The target is a bacterial cupin type-2 domain-containing protein.

Target sequence: MATALLCAGAGCARDSVLERASLGTHAVAGGKAVTRVEVQRLTLPPGFKAGPHTHPGPVVCYVTEGRILFQVKGQPARYYTAGQTIFEPASTPIERFDNDSSSAPATFIATYLLGDQDTELLHRLQ

Starting binder: QKEVEKLSPAELKKEFLETAEEVKEASKKVEITEEQKERLENVIKEIAELEEPTQELFVEATMLADEMGLDELKDKLNELYKNVIAV

The two are predicted to dock like this:
């Protein structure tokens, strides 16, 4: 009985201390001269497939709802769910960025790191 | 790999209007109500008419097409959405 109550009450209320958890660290190969940051909330309808694409700068995507199948070309595909981050390296072919759910949308926050010469957020490939 | 050109805003509007017209033909192949057909047509037309349609409208259109069993229409809507979203 006391053990069950301790589980229910222990640590549930924060002690007003700042908590930190890393969601990842990613190298920016060759660096990027970032002069602007664009942030968007994006929702992928069920069955949406982005198709092959690149970004001129790095993109960090934080998944807030649903599940995303992400694949850098030449690497294994992986699922990401709410609370996880996806890193899209600059100028690197992305093979998959898909919501393969048949019924539920997927939502994420994309943060684009852009330089002065970057006029587009992405380029679609074939 | 070769870069694919995005549709212009005018081309995209034309494609959504054509897609709205396709609801009539697609509905002949499935059993859907006139209310369902009208609702889907109206959402797609709204997407075409707005200068900056919300992502919620695109999701609504694809979910309606899915609920109605219009898989080819759903796939077309998702393909057109690639011109709007910067994944």
């Amino acid at each position: 009985m006391a053990t069950a109550l301790l589980c229910a009450g222990a640590g549930c209320a924060r002690d007003s201390v700042l908590e930190r958890a890393s969601l990842g660290t990613h190298a920016v190969a060759g660096g990027k001269a970032v002069t602007r940051v664009e942030v968007q909330r994006l929702t992928l309808p069920p069955g949406f497939k982005a198709g092959p694409h690149t970004h001129p700068g790095p993109v960090v995507c934080y998944v807030t709802e649903g599940r995303i199948l992400f694949q850098v070309k030449g690497q294994p595909a992986r699922y990401y769910t709410a609370g996880q981050t996806i890193f899209e390296p600059a100028s690197t072919p992305i093979e998959r960025f898909d919501n393969d759910s048949s019924s539920a949308p997927a939502t994420f926050i994309a943060t684009y790191l852009l330089g002065d010469q970057d006029t587009e957020l992405l380029h679609r490939l074939q | 790999q070769k870069e694919v050109e995005k549709l212009s805003p005018a081309e995209l509007k034309k494609e959504f209007l054509e897609t709205a017209e396709e609801v009539k033909e697609a509905s002949k192949k499935v059993e859907i109500t006139e209310e369902q057909k009208e609702r889907l047509e109206n959402v797609i037309k709204e997407i075409a008419e707005l200068e900056e349609p919300t992502q919620e409208l695109f999701v609504e259109a694809t979910m309606l097409a899915d609920e109605m069993g219009l898989d080819e229409l759903k796939d077309k809507l998702n393909e057109l959405y690639k011109n709007v979203i910067a994944v």

Every structure and binding outcome here is computed, and none is measured.

We begin with N78Y and E79R in the binder's fourth helix. N78 hydrogen-bonds to the backbone of target P46 and touches F48, while E79 forms a salt bridge with target R124. Predicted affinity is lower. The tyrosine keeps both contacts and adds others, but R79 finds no partner, perhaps because it now shares R124's charge.

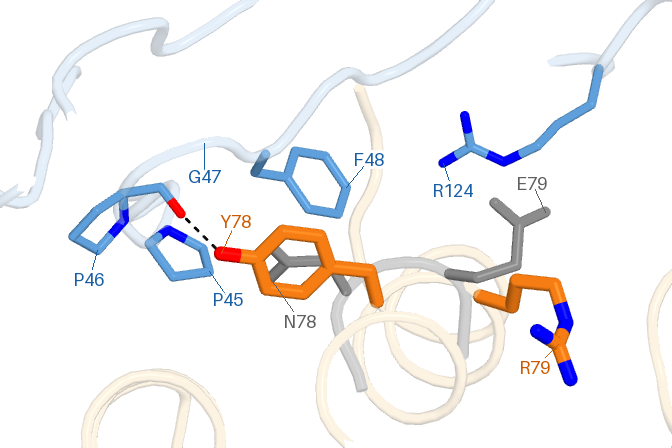
N78Y and E79R near target P46, F48 and R124, with old side chains gray, new ones orange and target residues blue. Here and below, any dashes link polar atoms that lie close in one sampled model; some don't hold up in repeat predictions, and the text doesn't count them.

Next come E79A, K82I and I85L. Beyond E79's salt bridge, K82 touches target F48, A50 and R124 and bonds to the K49 backbone, while I85, in the binder's tail, rests on L42 and F48. This mutant has much lower predicted affinity. The bridge, the backbone bond and the L42 contact all disappear, and any could contribute.

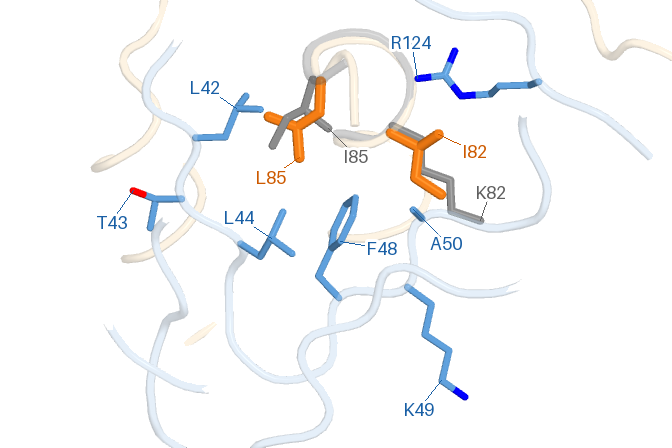
K82I and I85L beside target L42, F48, A50 and R124.

I85M, A86Q and V87Q rewrite the tail, where I85 meets target L42 and F48, A86 meets L121 and Y112, and V87 meets F48, A50 and F97. Predicted affinity is far lower, and no reliable binding position emerges. Polar glutamines probably suit this greasy surface poorly.

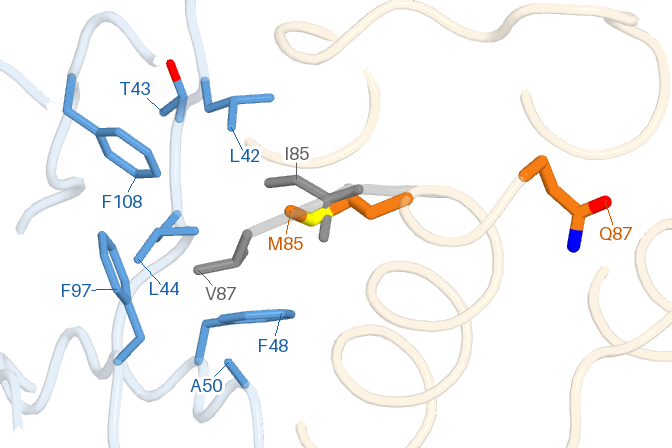
V87Q and I85M overlaid on the baseline pose, near target L42, F48 and F97.

Now consider V4M with V59A. V4 lies along target residues R124 to Q126, and V59, in helix three, covers T43 and P45. Again predicted affinity is much lower. The model cannot place the binder confidently, so contacts offer no explanation.

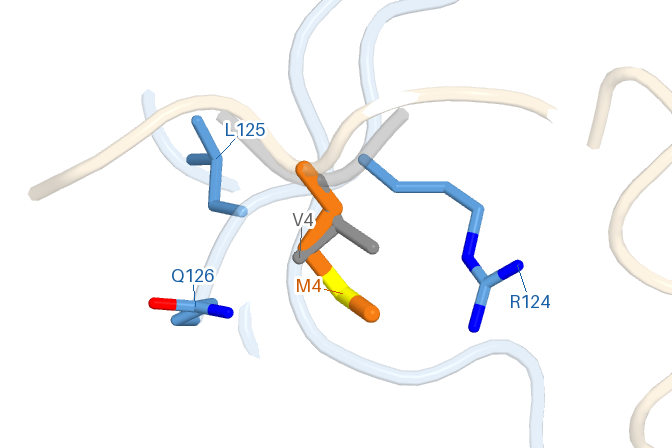
V4M beside target R124, L125 and Q126.

The next mutant combines M68V, N83E and V87I. M68 has no lasting target contact, N83 grazes target R124, and V87 sits against F48, A50 and F97. Predicted affinity is essentially unchanged, so the baseline stays. E83 takes over E79's salt bridge, and I87 reaches target L44 and F108. A slightly larger branched hydrophobe seems tolerated at the tip.

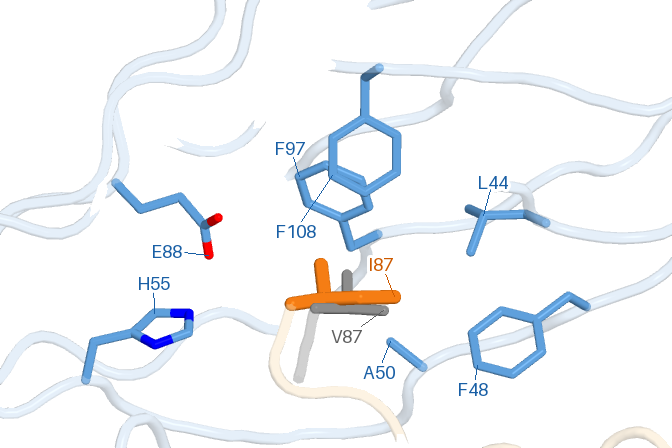
V87I among target L44, F48, F97 and F108.

V4M and V87Y alter both ends, the valine along target R124 to Q126 and the valine against F48, A50 and F97. The result is far lower predicted affinity. M4 preserves the old contacts, whereas Y87 leaves F97 for target H53 and L122. The ring may be too bulky, though methionine could share the blame.

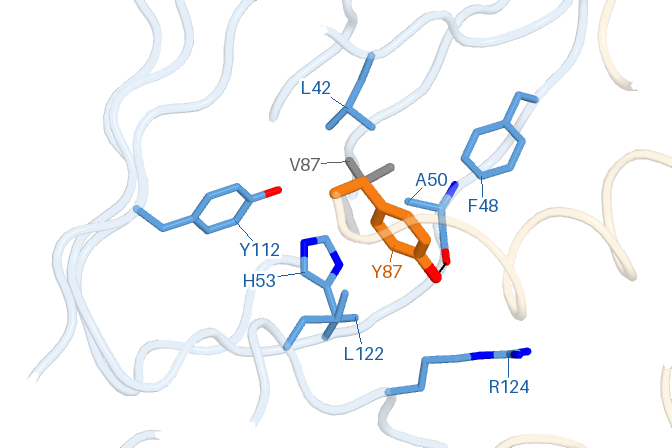
V87Y near target F48, A50, H53 and L122.

Take Q1Y and V59A. The binder's first residue touches target L125 and Q126, and V59 touches T43 and P45. Predicted affinity comes out lower. Y1 adds several contacts, including a hydrogen bond to target E95, but A59 loses P45, and binder M63 and N78 lose contacts with P46. Loosening around these prolines may outweigh the gains.

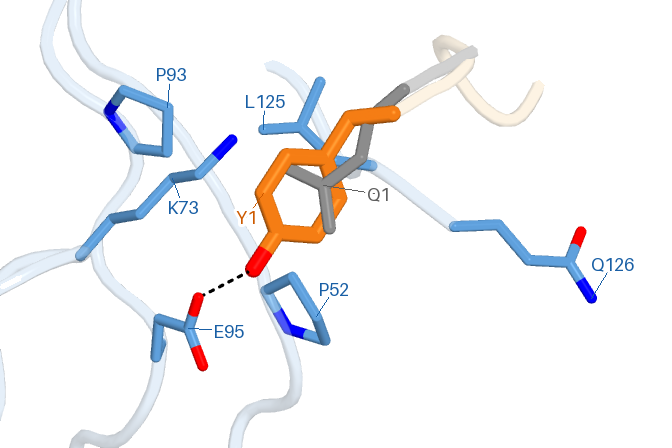
Q1Y near target P52, K73, P93, E95 and L125.

E3K and V87A replace a glutamate that hydrogen-bonds to target H123 and the valine against F48, A50 and F97. Here predicted affinity is far lower. K3 still touches H123, without the bond, and A87 keeps only F97 of those three. Alanine likely leaves this hydrophobic space underfilled.

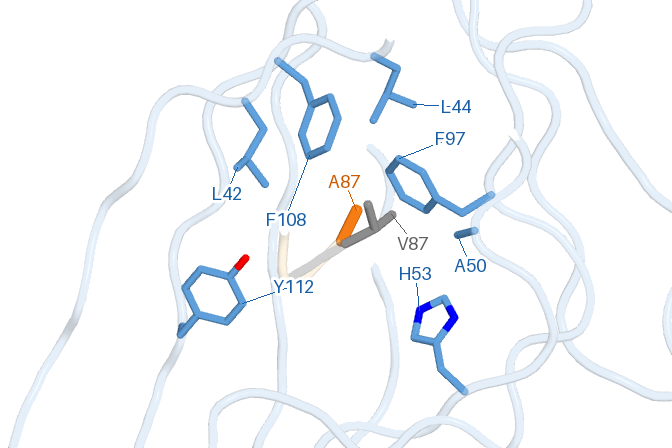
V87A near target L44, A50, F97 and F108.

With M63I and N78R, we change two helical residues that meet target P46, one by packing and one by a backbone hydrogen bond. Much lower predicted affinity follows. I63 loses contact and R78 only skims P46 and F48, suggesting that the grip on this loop matters.

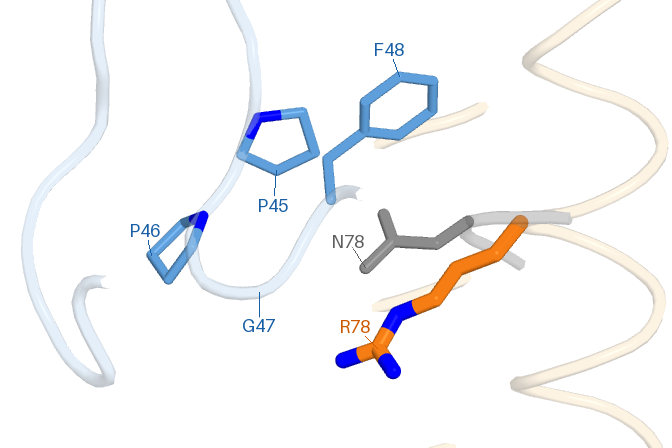
N78R beside target P45, P46, G47 and F48.

Then come Q55M and I85F. Q55, in helix three, hydrogen-bonds to the backbone of target R41 and T43, while I85 leans on L42 and F48. Predicted affinity is far lower, with no dependable docked structure. Methionine cannot reproduce those bonds, and phenylalanine may crowd the site.

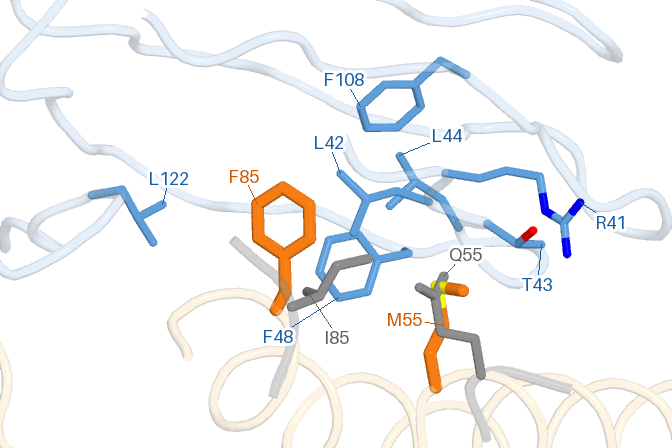
Q55M and I85F near target R41, L42, T43 and F48.

Our next changes are E3K, E49K and T62V. E3 bonds to target H123, the binder's E49 makes no lasting contact, and T62 lies on target P45. Predicted affinity is higher, and this becomes the baseline. K3 and V62 retain their packing partners, while binder K82 and I85 gain backbone-mediated bonds to R124 and E79's bridge lapses. Valine may suit the nonpolar proline ring better than threonine, although no change is isolated. E3K's presence here also points to V87A as the earlier problem.

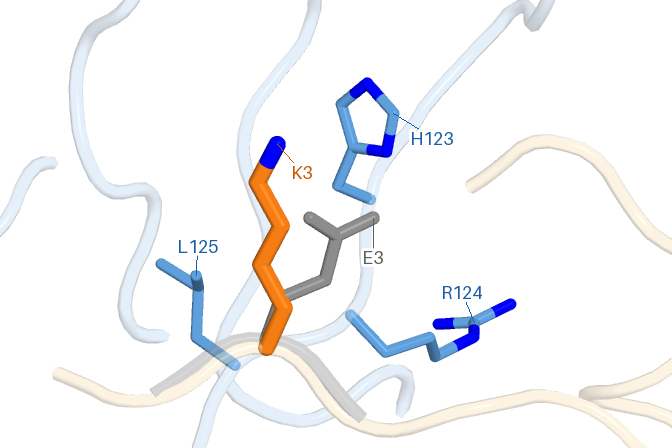
E3K beside target H123, R124 and L125.

I47G and K76R fall in helices two and four, where neither original residue consistently touches the target. This mutant shows higher predicted affinity, and both changes carry forward. Neither new residue makes steady contact either, so the interface does not explain the gain.

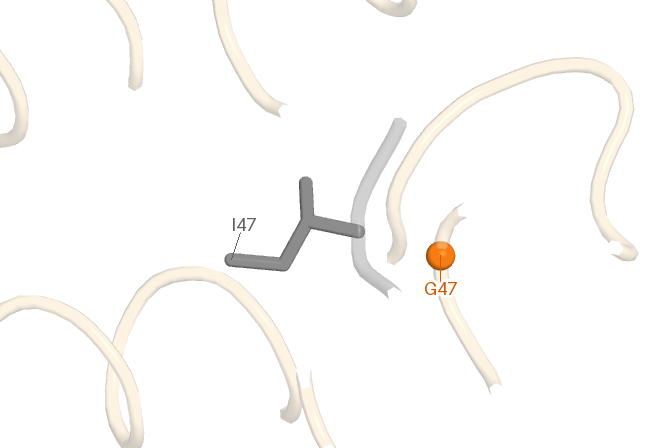
I47G, with no target residue close enough to draw.

On this baseline we try K82V and V87A. K82 contacts target F48 and R124, while V87 now rests on F97 and F108. Predicted affinity is much lower. V82 still packs, but A87 leaves both aromatic rings, and binder A86 loses target Y112. Once more, a shortened tip seems to anchor the tail poorly.

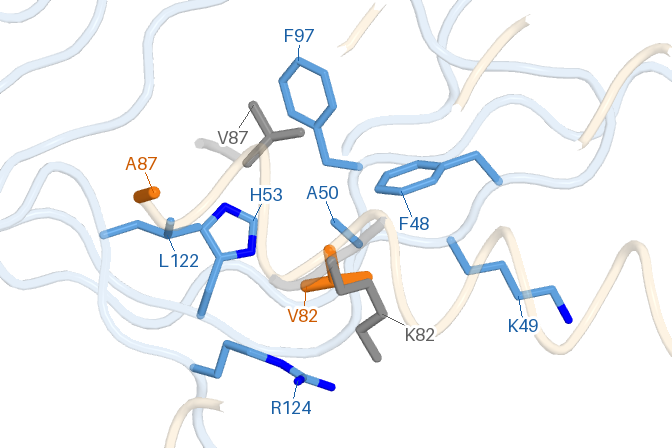
K82V and V87A near target F48, A50, F97 and R124.

Y81F, K82S and V87Q come together. Y81 bonds to the backbone of target T43 and covers P45 and F48, K82 meets F48 and R124, and V87 meets F97 and F108. They give far lower predicted affinity. S82 hydrogen-bonds to R124, but F81 loses the T43 bond and Q87 abandons both rings. The missing hydroxyl and the polar tip are both plausible causes.

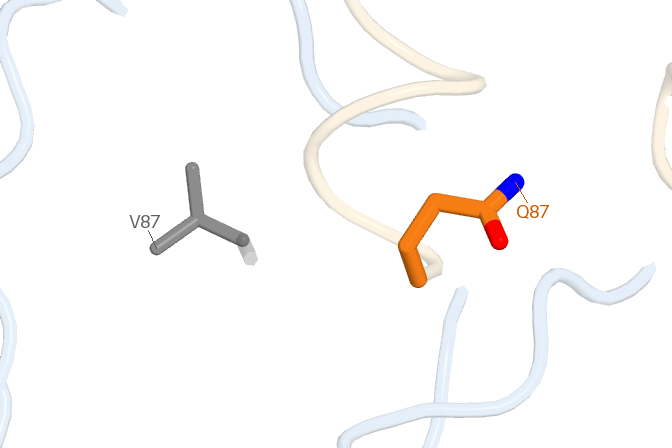
V87Q with the old binder overlaid on the new pose and no target residue close enough to draw.

Turn to K2S, V4T and V62Q. K2 and V4 pair backbone to backbone with target Q126 and R124, and V62 sits on P45. For this mutant, predicted affinity is far lower. Both backbone pairings vanish, and Q62 bonds to the P46 backbone while binder N78 stops doing so. Releasing the binder's first residues probably costs more than that exchange returns.

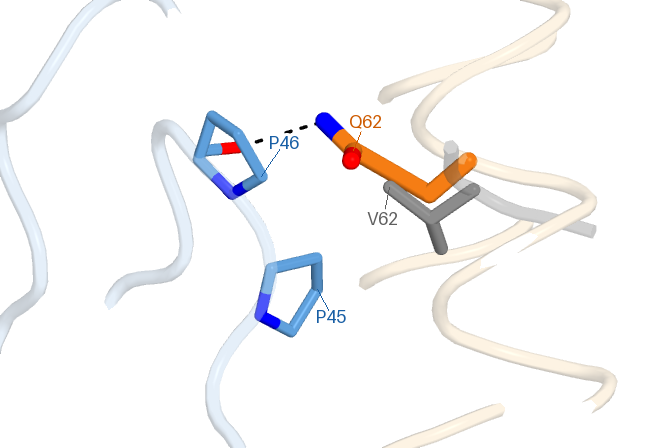
V62Q beside target P45 and P46.

K3I and D66N change a lysine against target H123 and a helix-three aspartate that brushes P46, S102 and S103. Predicted affinity is higher, giving a new baseline. I3 stays on H123, while N66 packs against P46 and bonds to the S102 backbone. Binder K6 and E79 also gain salt bridges to target E120 and R124. The neutral amide may help because it can donate a hydrogen bond, unlike aspartate, though K3I could contribute too.

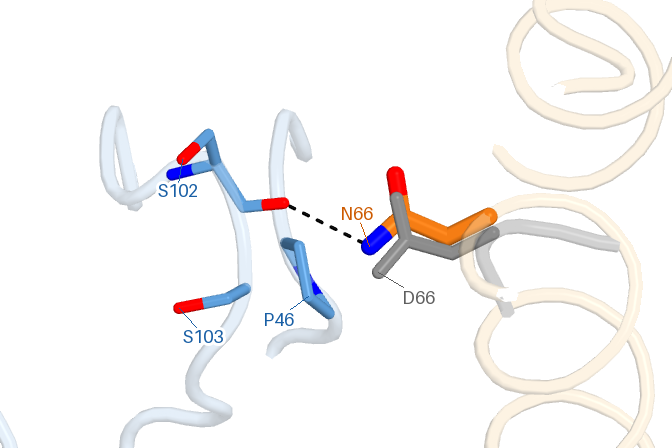
D66N near target P46, S102 and S103.

Consider Q1I, E79T and K82T. Q1 touches target L125, E79 bridges to R124, and K82 packs on F48 and A50 while bringing its positive charge near R124. Predicted affinity holds about level, and the baseline stands. I1 keeps L125, T79 loses the bridge, and T82 keeps F48 and hydrogen-bonds to R124. Relieving repulsion may offset the lost attraction.

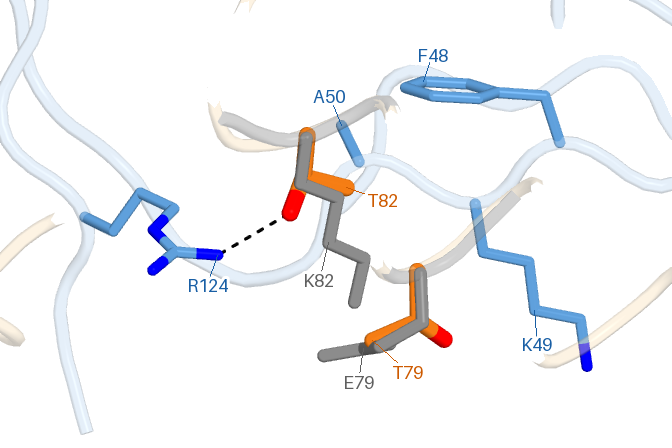
K82T and E79T near target F48, A50 and R124.

The best design carries E3I, I47G, E49K, T62V, D66N and K76R. Its interface is confidently modelled, and its predicted affinity is far higher than the starting binder's.

Final binder: QKIVEKLSPAELKKEFLETAEEVKEASKKVEITEEQKERLENVIKEGAKLEEPTQELFVEAVMLANEMGLDELKDRLNELYKNVIAV

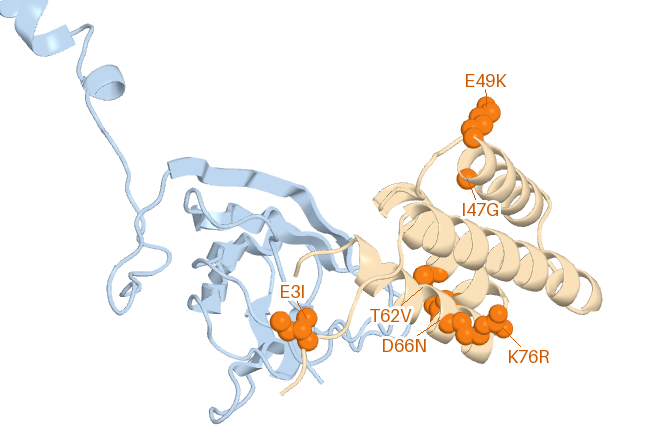
The final complex, with the target pale blue, the binder pale orange and changed side chains as orange spheres.

So what does this target want? Because the changes come in groups, the lessons are inferences. The predictions favor a medium, branched hydrophobe at binder position 87, valine or isoleucine, against target F97 and F108, with I85 on L42 and F48. Every mutant with alanine, glutamine or tyrosine at 87 fares much worse.

Along the target's stretch from R41 to F48, they favor nonpolar V59, V62 and M63 over T43 and the prolines, with Q55, N78 and Y81 hydrogen-bonding to exposed backbone and N66 reaching S102. At the binder's other end, they favor keeping K2 and V4 paired with the target's last residues. Charges near target R124 appear more negotiable, since threonines can stand in for binder E79 and K82 together. Avoid shrinking, greatly enlarging or adding polarity to the hydrophobic anchors, and avoid giving up those backbone bonds merely to add contacts elsewhere.